# A nanobody against a Flavobacterium DinB family protein

The target is a DinB family protein from Flavobacterium. The site is a largely helical surface with adjoining loops, where aromatic and aliphatic side chains lie beside polar and acidic ones. The binder is a nanobody of 122 residues.

Target sequence: MNRQGAVGALLDIYEQTISDLKNVIKDISDNDLTKILDKKTTNEDCRSIQTILTHVVSSGYSYAISIHNYKENNVERPEKILRLTIAEYLNDLTDVFAFTENVFKEIKDDELEQPVNSLKMQTSWGQCYDIEQITEHAIVHILRHKRQIERMKRDKL

Starting nanobody: QVQLVETGGGLVQAGGSLRLSCAASGNIDDFYRMGWYRQAPGKQRELVAAIFSRDDENYADSVQGRFTISRDNAKNAVYLQMNSLTPEDTAVYFCNARDFAYRYLVVIEDYWGQGTQVTVSS

Predicted starting complex, target first:
């Protein structure tokens, strides 16, 4: 279903990106989910498909909550959860998109861009984002980790 | 305050069927996801099945093809049809509903029923 406007276009792309990741992981066994596949990485979030998926879900909530808190009262991110099954991660990915969609119900197309840097969201990693920029970042973040999981499936499973 | 009440549990022989029902005191259309979880003695609660507001369904591998989740908005209820039961399906089954909450700095709010026992004898 195609949503309307610039917000709708971002959400349609985001939803498709979530769906593409779900399709990549749906045939991974629960046993393979927890295997440590990259023992040499310094990034704890990238050692297994399990830790990558927890990181993707947690980051998705962080991006949506940043948008919400920019406009509204402060809301805290849910605690990270390591799941033991792929089915739980399929739920988590659907859940984080549903939450993101709900945050965007209050956002109009003309609120996506903020031309004044001092009024943008300040991130802990040194970037200043408006709503459009953080949403684009969220989408690319999923795509990067989908690519990473695809490589793990091809090369190490 | 949302209340969820499970019914339909009981004792059944392996190979048999049961249908669990979850009645809600609130409007189930307000929840973006409802589902069934189960907990066997000494084990963690695990996902069995979920149904989303857009009628997408998701199942644990161990029940795929044997269990079916469904929703009836007119009756304000969610069902779990369980076929081809085995002793490994023995557990307390909990109904769950999930919505968004902003009141307590919590992103997502879960509601749980009290559970219904399913026992599958060999």
């Amino acid at each position: 279903m195609n949503r309307q406007g610039a917000v709708g276009a971002l959400l349609d792309i985001y939803e498709q990106t979530i769906s593409d990741l779900k399709n990549v992981i749906k045939d991974i066994s629960d046993n393979d989910l927890t295997k440590i596949l990259d023992k040499k990485t310094t990034n704890e979030d990238c050692r297994s498909i399990q830790t990558i998926l927890t990181h993707v879900v947690s980051s998705g909530y962080s991006y949506a909550i940043s948008i919400h808190n920019y406009k509204e009262n402060n809301v805290e991110r849910p605690e990270k959860i390591l799941r033991l099954t792929i089915a739980e991660y399929l739920n988590d990915l659907t859940d984080v998109f549903a939450f993101t969609e709900n945050v965007f119900k209050e956002i109009k197309d003309d609120e996506l861009e903020q031309p004044v840097n001092s009024l943008k969201m300040q991130t802990s990693w040194g970037q200043c984002y408006d709503i459009e920029q953080i949403t684009e970042h969220a989408i690319v973040h999923i795509l990067r980790h989908k690519r990473q999981i695809e490589r793990m499936k091809r090369d190490k499973l | 305050q949302v209340q969820l009440v499970e019914t339909g549990g009981g004792l059944v022989q392996a190979g048999g069927s049961l249908r669990l029902s979850c009645a809600a005191s609130g409007n189930i259309d307000d929840f973006y996801r409802m589902g069934w979880y189960r907990q066997a003695p000494g084990k963690q609660r695990e996902l069995v099945a979920a149904i989303f507001s857009r009628d997408d369904e998701n199942y644990a591998d161990s029940v795929q093809g044997r269990f079916t989740i469904s929703r009836d908005n007119a009756k304000n209820a969610v069902y779990l049809q369980m076929n081809s039961l085995t002793p490994e399906d023995t557990a307390v089954y909990f109904c769950n509903a999930r919505d968004f909450a902003y009141r307590y700095l919590v992103v997502i709010e879960d509601y749980w029923g009290q559970g219904t026992q399913v026992t599958v004898s060999s």

Numbering is sequential along each chain and follows no antibody scheme. Every structure and binding effect described here is computed, and nothing has been measured.

At the outset, the nanobody's CDR1 faces the target's Asp95, and CDR2 lies along the target helix from Ala87 to Glu101. CDR3 reaches target Tyr61, His68 and Phe99 and the loop around Val75. Each trial makes one replacement in the running best and is judged against it.

## The helix from Asn91 to Asn102

Trial 1, F52R in CDR2, is predicted to be strongly deleterious. The binder's Phe52 rests against target Asn91 and Thr94, and with arginine there the complex has no reliable modelled arrangement. A flat ring probably covers this stretch of helix better than a flexible, charged chain can.

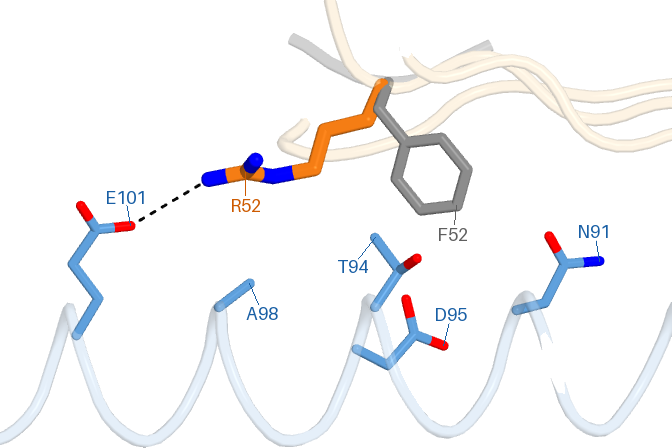
F52R near target Asn91, Thr94 and Asp95, with the old side chain in gray, the new one in orange and target residues in blue. Throughout, dashed lines are the polar contacts of just the one model drawn; the text goes by what most predictions agree on, which may be fewer bonds.

In trial 2, R98N in CDR3 is predicted to bind far more weakly. The binder's Arg98 forms a salt bridge with target Asp95, whereas the asparagine variant cannot be placed with confidence. Asparagine is shorter and uncharged, so the likely cost is the lost ion pair.

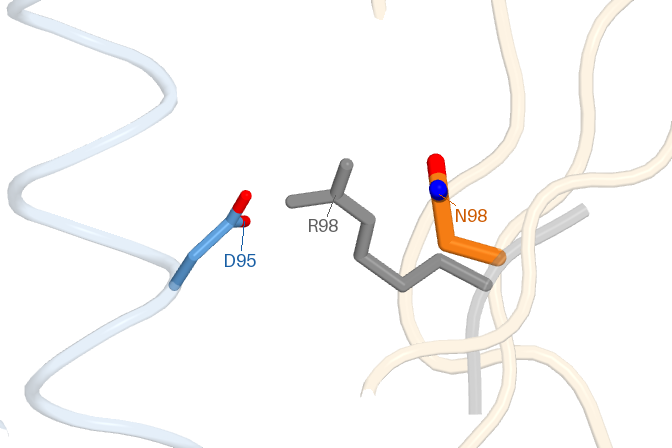
R98N beside target Asp95.

Trial 3 makes F100W, also in CDR3, and the change is predicted to be highly deleterious. The binder's Phe100 sits against target Ala98, Phe99 and Asn102. Tryptophan keeps the aromatic character but yields no dependable pose, which suggests that its larger ring system does not fit.

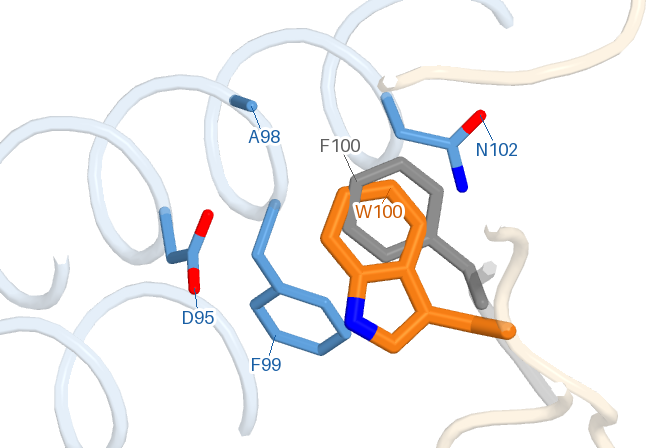
F100W with target Ala98, Phe99 and Asn102.

The CDR3 replacement Y102L, in trial 4, is predicted to be beneficial and becomes the running best. The binder's Tyr102 lies against target His68 and Phe99 and hydrogen-bonds to target Asn102. Leucine gives up that bond, keeps the packing and adds target Val75. A smaller side chain may simply settle more easily here.

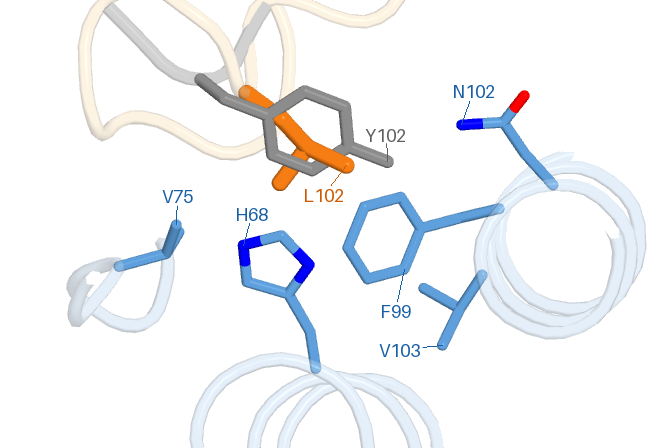
Y102L among target His68, Val75, Phe99 and Asn102.

With A50P in CDR2, trial 5 is predicted to bind much more weakly. The binder's Ala50 only grazes target Asn91, so lost contact hardly explains why the variant has no convincing pose. Proline lacks a backbone NH and restricts the chain, and it may distort the strand that supports CDR2.

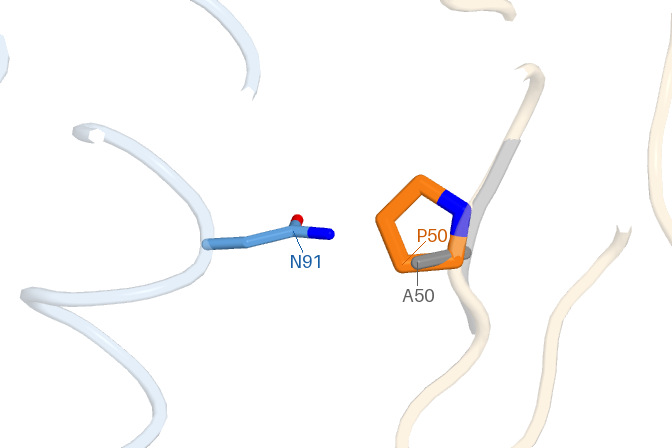
A50P laid onto the earlier design's pose, near target Asn91.

Trial 6 turns to CDR1 with R33F, which is predicted to be severely deleterious. The binder's Arg33 both lies against target Asp95 and forms a salt bridge with it. The phenylalanine variant finds no trustworthy placement, plausibly because a nonpolar ring cannot compensate the carboxylate's charge.

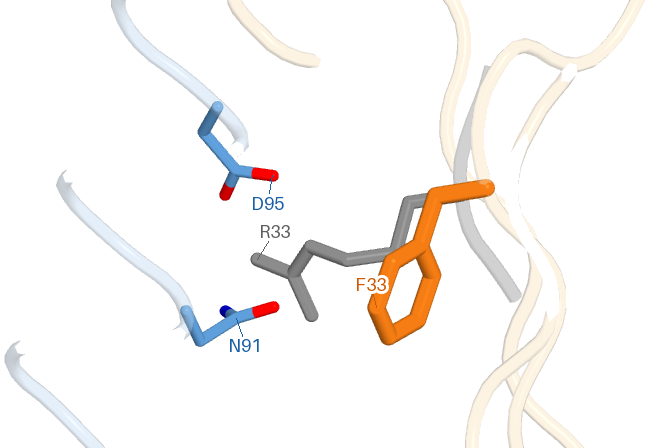
R33F with target Asn91 and Asp95.

## The aromatic patch and its polar border

Trial 7, I108L in CDR3, is predicted to be neutral, and isoleucine stays. Either side chain at binder position 108 leans on target Tyr61. They match in size and differ in branching, which seems to matter little here.

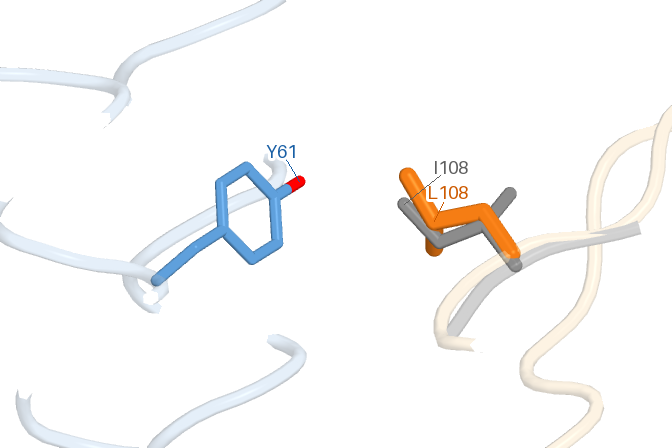
I108L against target Tyr61.

For L102I, in trial 8, the prediction is again neutral, so leucine is retained. The binder's Ile102 still meets target His68 and Phe99 but no longer Val75. Elsewhere, binder Tyr32 regains a hydrogen bond to target Asp95, while binder Arg33 loses its packing against that residue. These shifts have no clear net effect.

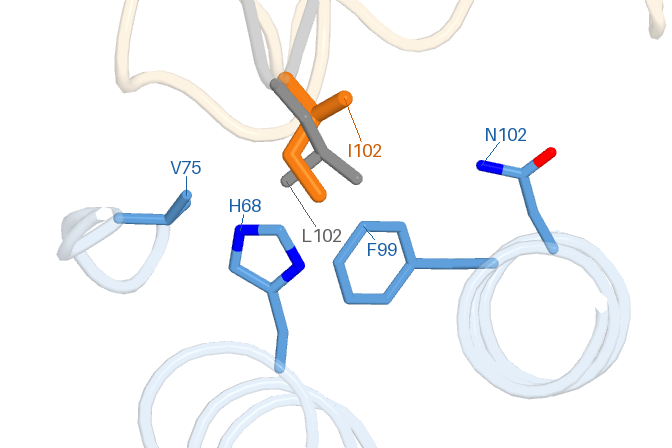
L102I near target His68, Val75 and Phe99.

Trial 9 introduces Y32N in CDR1, and the variant is predicted to bind more tightly, making it the running best. The binder's Tyr32 lies against target Asp95 and Ala98, and its hydrogen bond to Asp95 comes and goes between models. Asn32 trades that packing for a hydrogen bond to Asp95, and a compact amide is plausibly the better partner for the carboxylate. In CDR3, Ile108 picks up target Pro78 and Leu102 lets go of target Val75, so the effect may not be purely local.

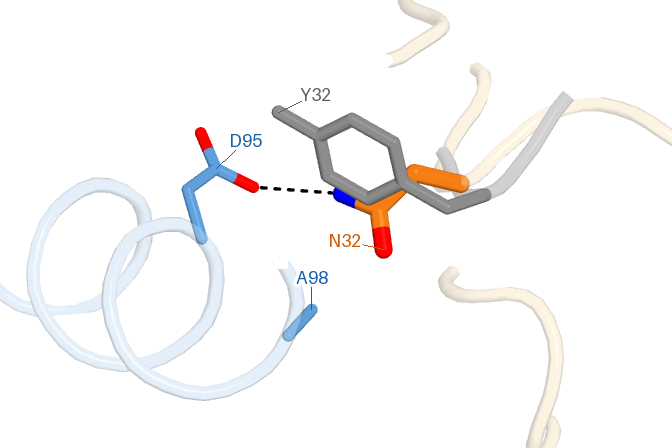
Y32N beside target Asp95 and Ala98.

In trial 10, L102N is predicted to be neutral and is not kept. Leucine's packing against target His68 and Phe99 gives way to only glancing contact with target Phe99 and Asn102. Since leucine, isoleucine and asparagine perform alike, the earlier gain at this position probably owes more to removing tyrosine than to hydrophobic packing.

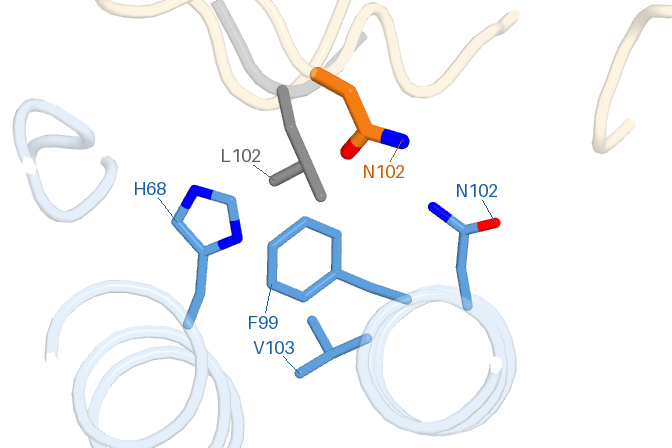
L102N with target His68, Phe99 and Asn102.

## The CDR1 and CDR2 face

Trial 11 repeats R33F, now with Asn32 and Leu102 in the binder, and it is predicted to bind far more weakly. The salt bridge from Arg33 to target Asp95 is removed, and once more no credible pose emerges. A neighbouring asparagine apparently cannot stand in for the positive charge.

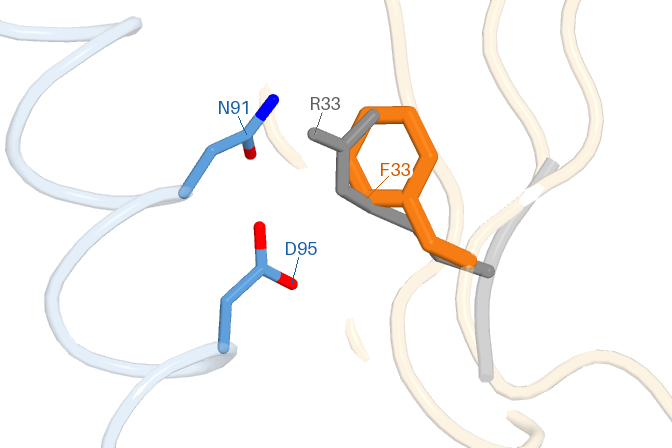
R33F laid onto the earlier design's pose, near target Asn91 and Asp95.

F52R returns in trial 12 and is predicted to be strongly deleterious. This time there is a pose to inspect. The binder's Arg52 keeps phenylalanine's contact with target Thr94 but loses Asn91, against which binder Arg33 now packs. Target Asp95 and Glu101 are nearby, yet the new arginine forms a salt bridge with neither, so it seems to give up the ring's packing for little return.

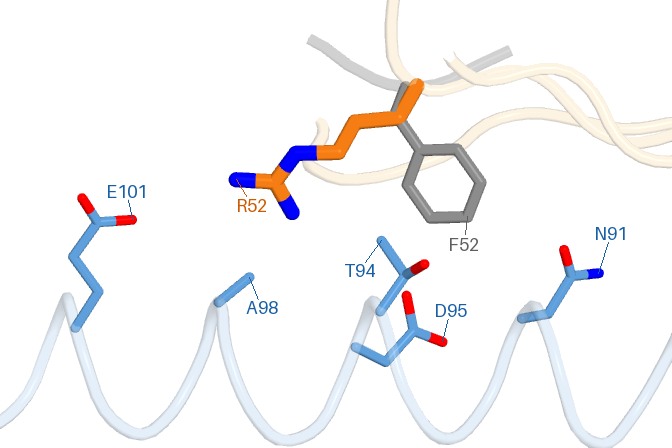
F52R with target Asn91, Thr94, Asp95 and Glu101.

Trial 13, Y59R in CDR2, is predicted to be markedly deleterious. The binder's Tyr59 merely brushes target Ala87, and the variant's position on the target is uncertain. The contacts do not explain so large a loss. Tyrosine may help support the nanobody's own structure beside Asn58, which hydrogen-bonds to target Asn91 and the backbone of Ala87.

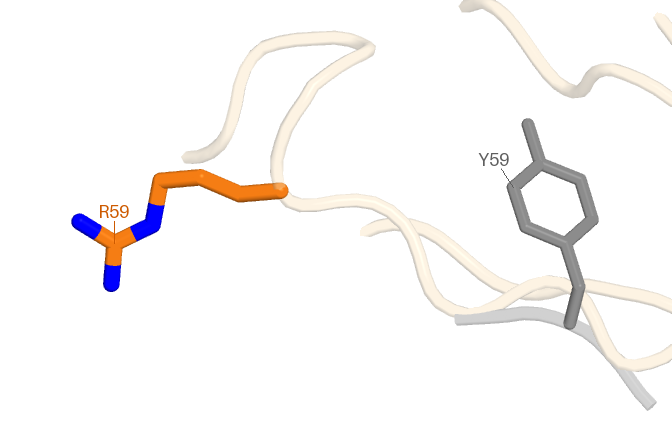
Y59R laid onto the earlier design's pose, with no target residue close enough to be drawn.

## Around Tyr61, Asp95 and the Glu76 loop

In trial 14, I108F in CDR3 is predicted to be beneficial, and it is carried into the running best. The binder's Ile108 touches target Tyr61 and Pro78, while Phe108 spans from Tyr61 to Asp95. The broader ring probably fills this space more fully.

The rest of CDR3 adjusts too. Leu102 recovers target Val75, Leu105 forms a backbone-to-backbone hydrogen bond with target Glu76, and Arg98 is no longer close to the like charge of target Arg83. Any of these shifts may contribute.

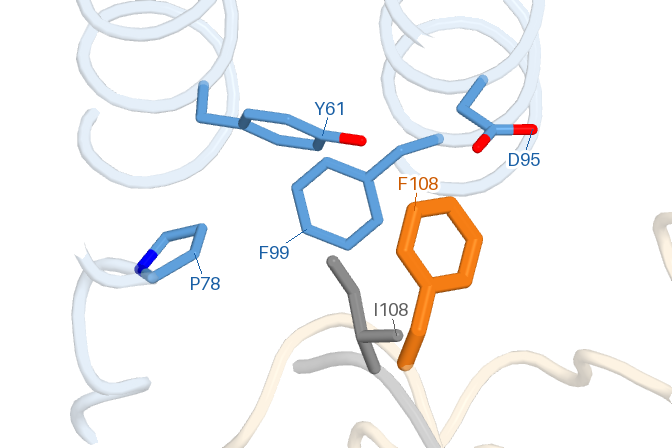
I108F among target Tyr61, Pro78, Asp95 and Phe99.

Trial 15 tests V107P in CDR3, which is predicted to be neutral, leaving valine in place. The binder's Val107 nestles among target Tyr61, Ile65, Pro78 and Phe99. Proline keeps all but Ile65, and binder Asn58 gains packing against target Ala87. A compact nonpolar residue appears sufficient, and this part of the loop seems to tolerate proline's constraint.

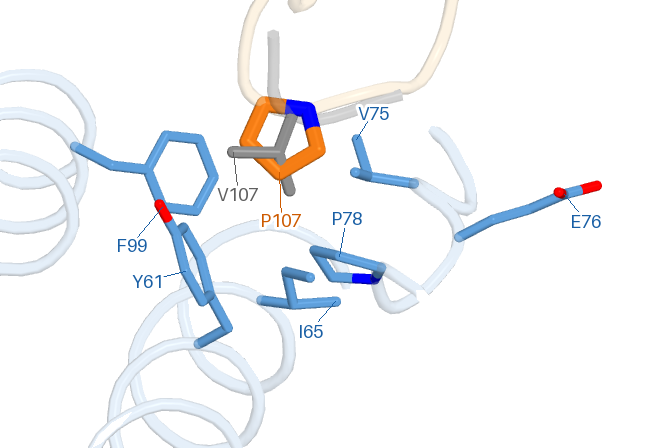
V107P with target Tyr61, Ile65, Pro78 and Phe99.

With N32L in CDR1, trial 16 is predicted to bind more weakly. The hydrogen bond from binder Asn32 to target Asp95 disappears, and leucine makes only marginal contact with target Ala98. In CDR3, Leu102 also loses target His68 and Val107 loses target Ile65. Leucine is close to asparagine in size, so the amide's polarity is probably what counts.

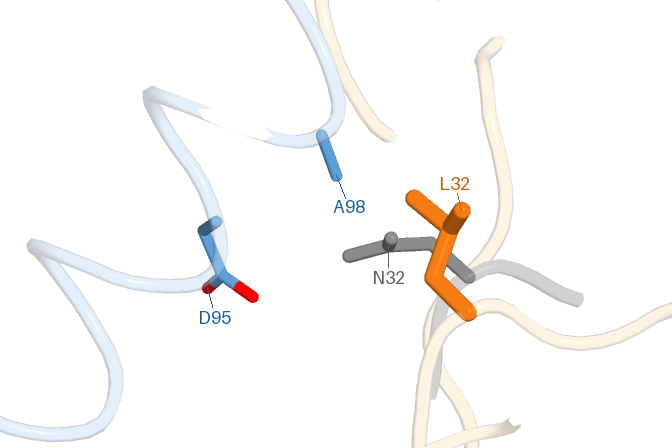
N32L near target Asp95 and Ala98.

Trial 17, L105K in CDR3, is predicted to be neutral and is not adopted. Both leucine and lysine hydrogen-bond through their backbone to that of target Glu76. A main-chain interaction would explain why such different side chains serve equally well.

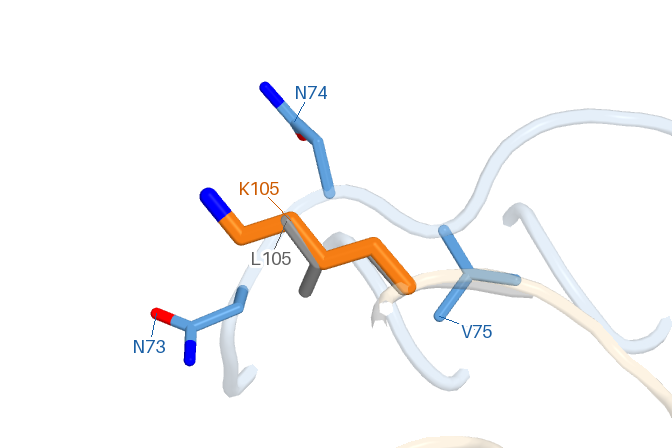
L105K beside target Asn73, Asn74 and Val75.

In trial 18, F108L is predicted to be deleterious. The binder's Leu108 keeps target Tyr61 but exchanges Asp95 for Pro78. Binder Arg98 is again close to target Arg83, and binder Phe100 loses its contact with target Asn102. Leucine thus resembles isoleucine, consistent with trial 7 and with a preference for the larger aromatic ring.

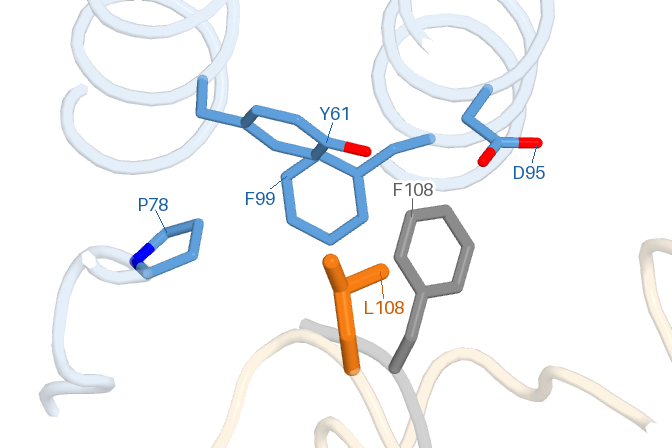
F108L with target Tyr61, Pro78, Asp95 and Phe99.

## The complex as a whole

The best design overall carries Y32N/Y102L/I108F. It is predicted to bind far more tightly than the starting nanobody, and its interface is modelled with confidence.

Final nanobody: QVQLVETGGGLVQAGGSLRLSCAASGNIDDFNRMGWYRQAPGKQRELVAAIFSRDDENYADSVQGRFTISRDNAKNAVYLQMNSLTPEDTAVYFCNARDFALRYLVVFEDYWGQGTQVTVSS

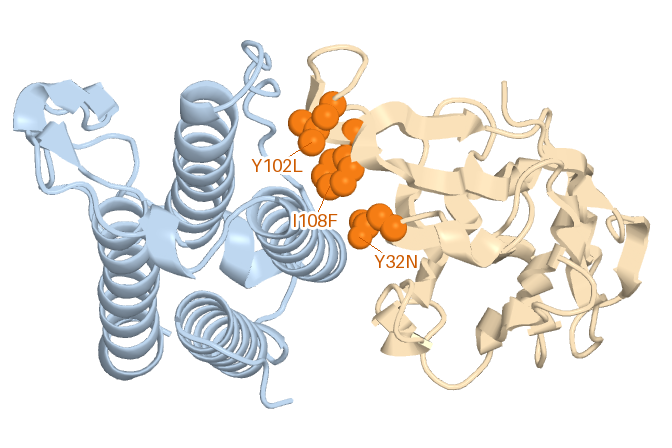
The final complex, with the target in pale blue, the binder in pale orange and the side chains changed by Y32N/Y102L/I108F as orange spheres.

## What this target wants from a binder

Above all, the predictions favor charged and polar partners around target Asp95: arginines at binder positions 33 and 98 for salt bridges, and asparagine at 32 for a hydrogen bond. They also favor phenylalanine at binder position 52 against target Asn91 and Thr94, at 100 against target Ala98, Phe99 and Asn102, and at 108 against target Tyr61. Binder Leu47, Arg54 and Asn58 make contacts too, but no trial tests them.

Other binder positions allow more freedom. Position 102 does better with a medium-sized side chain than with tyrosine, 107 accepts valine or proline, and 105, which binds through its backbone in the model, accepts leucine or lysine.

The predictions argue against removing either arginine facing target Asp95, or putting leucine at binder position 32, arginine at 52, tryptophan at 100 or a smaller aliphatic residue at 108. They also favor keeping binder Ala50 and Tyr59, which scarcely contact the target but whose replacement by proline and arginine, respectively, carries a large predicted cost.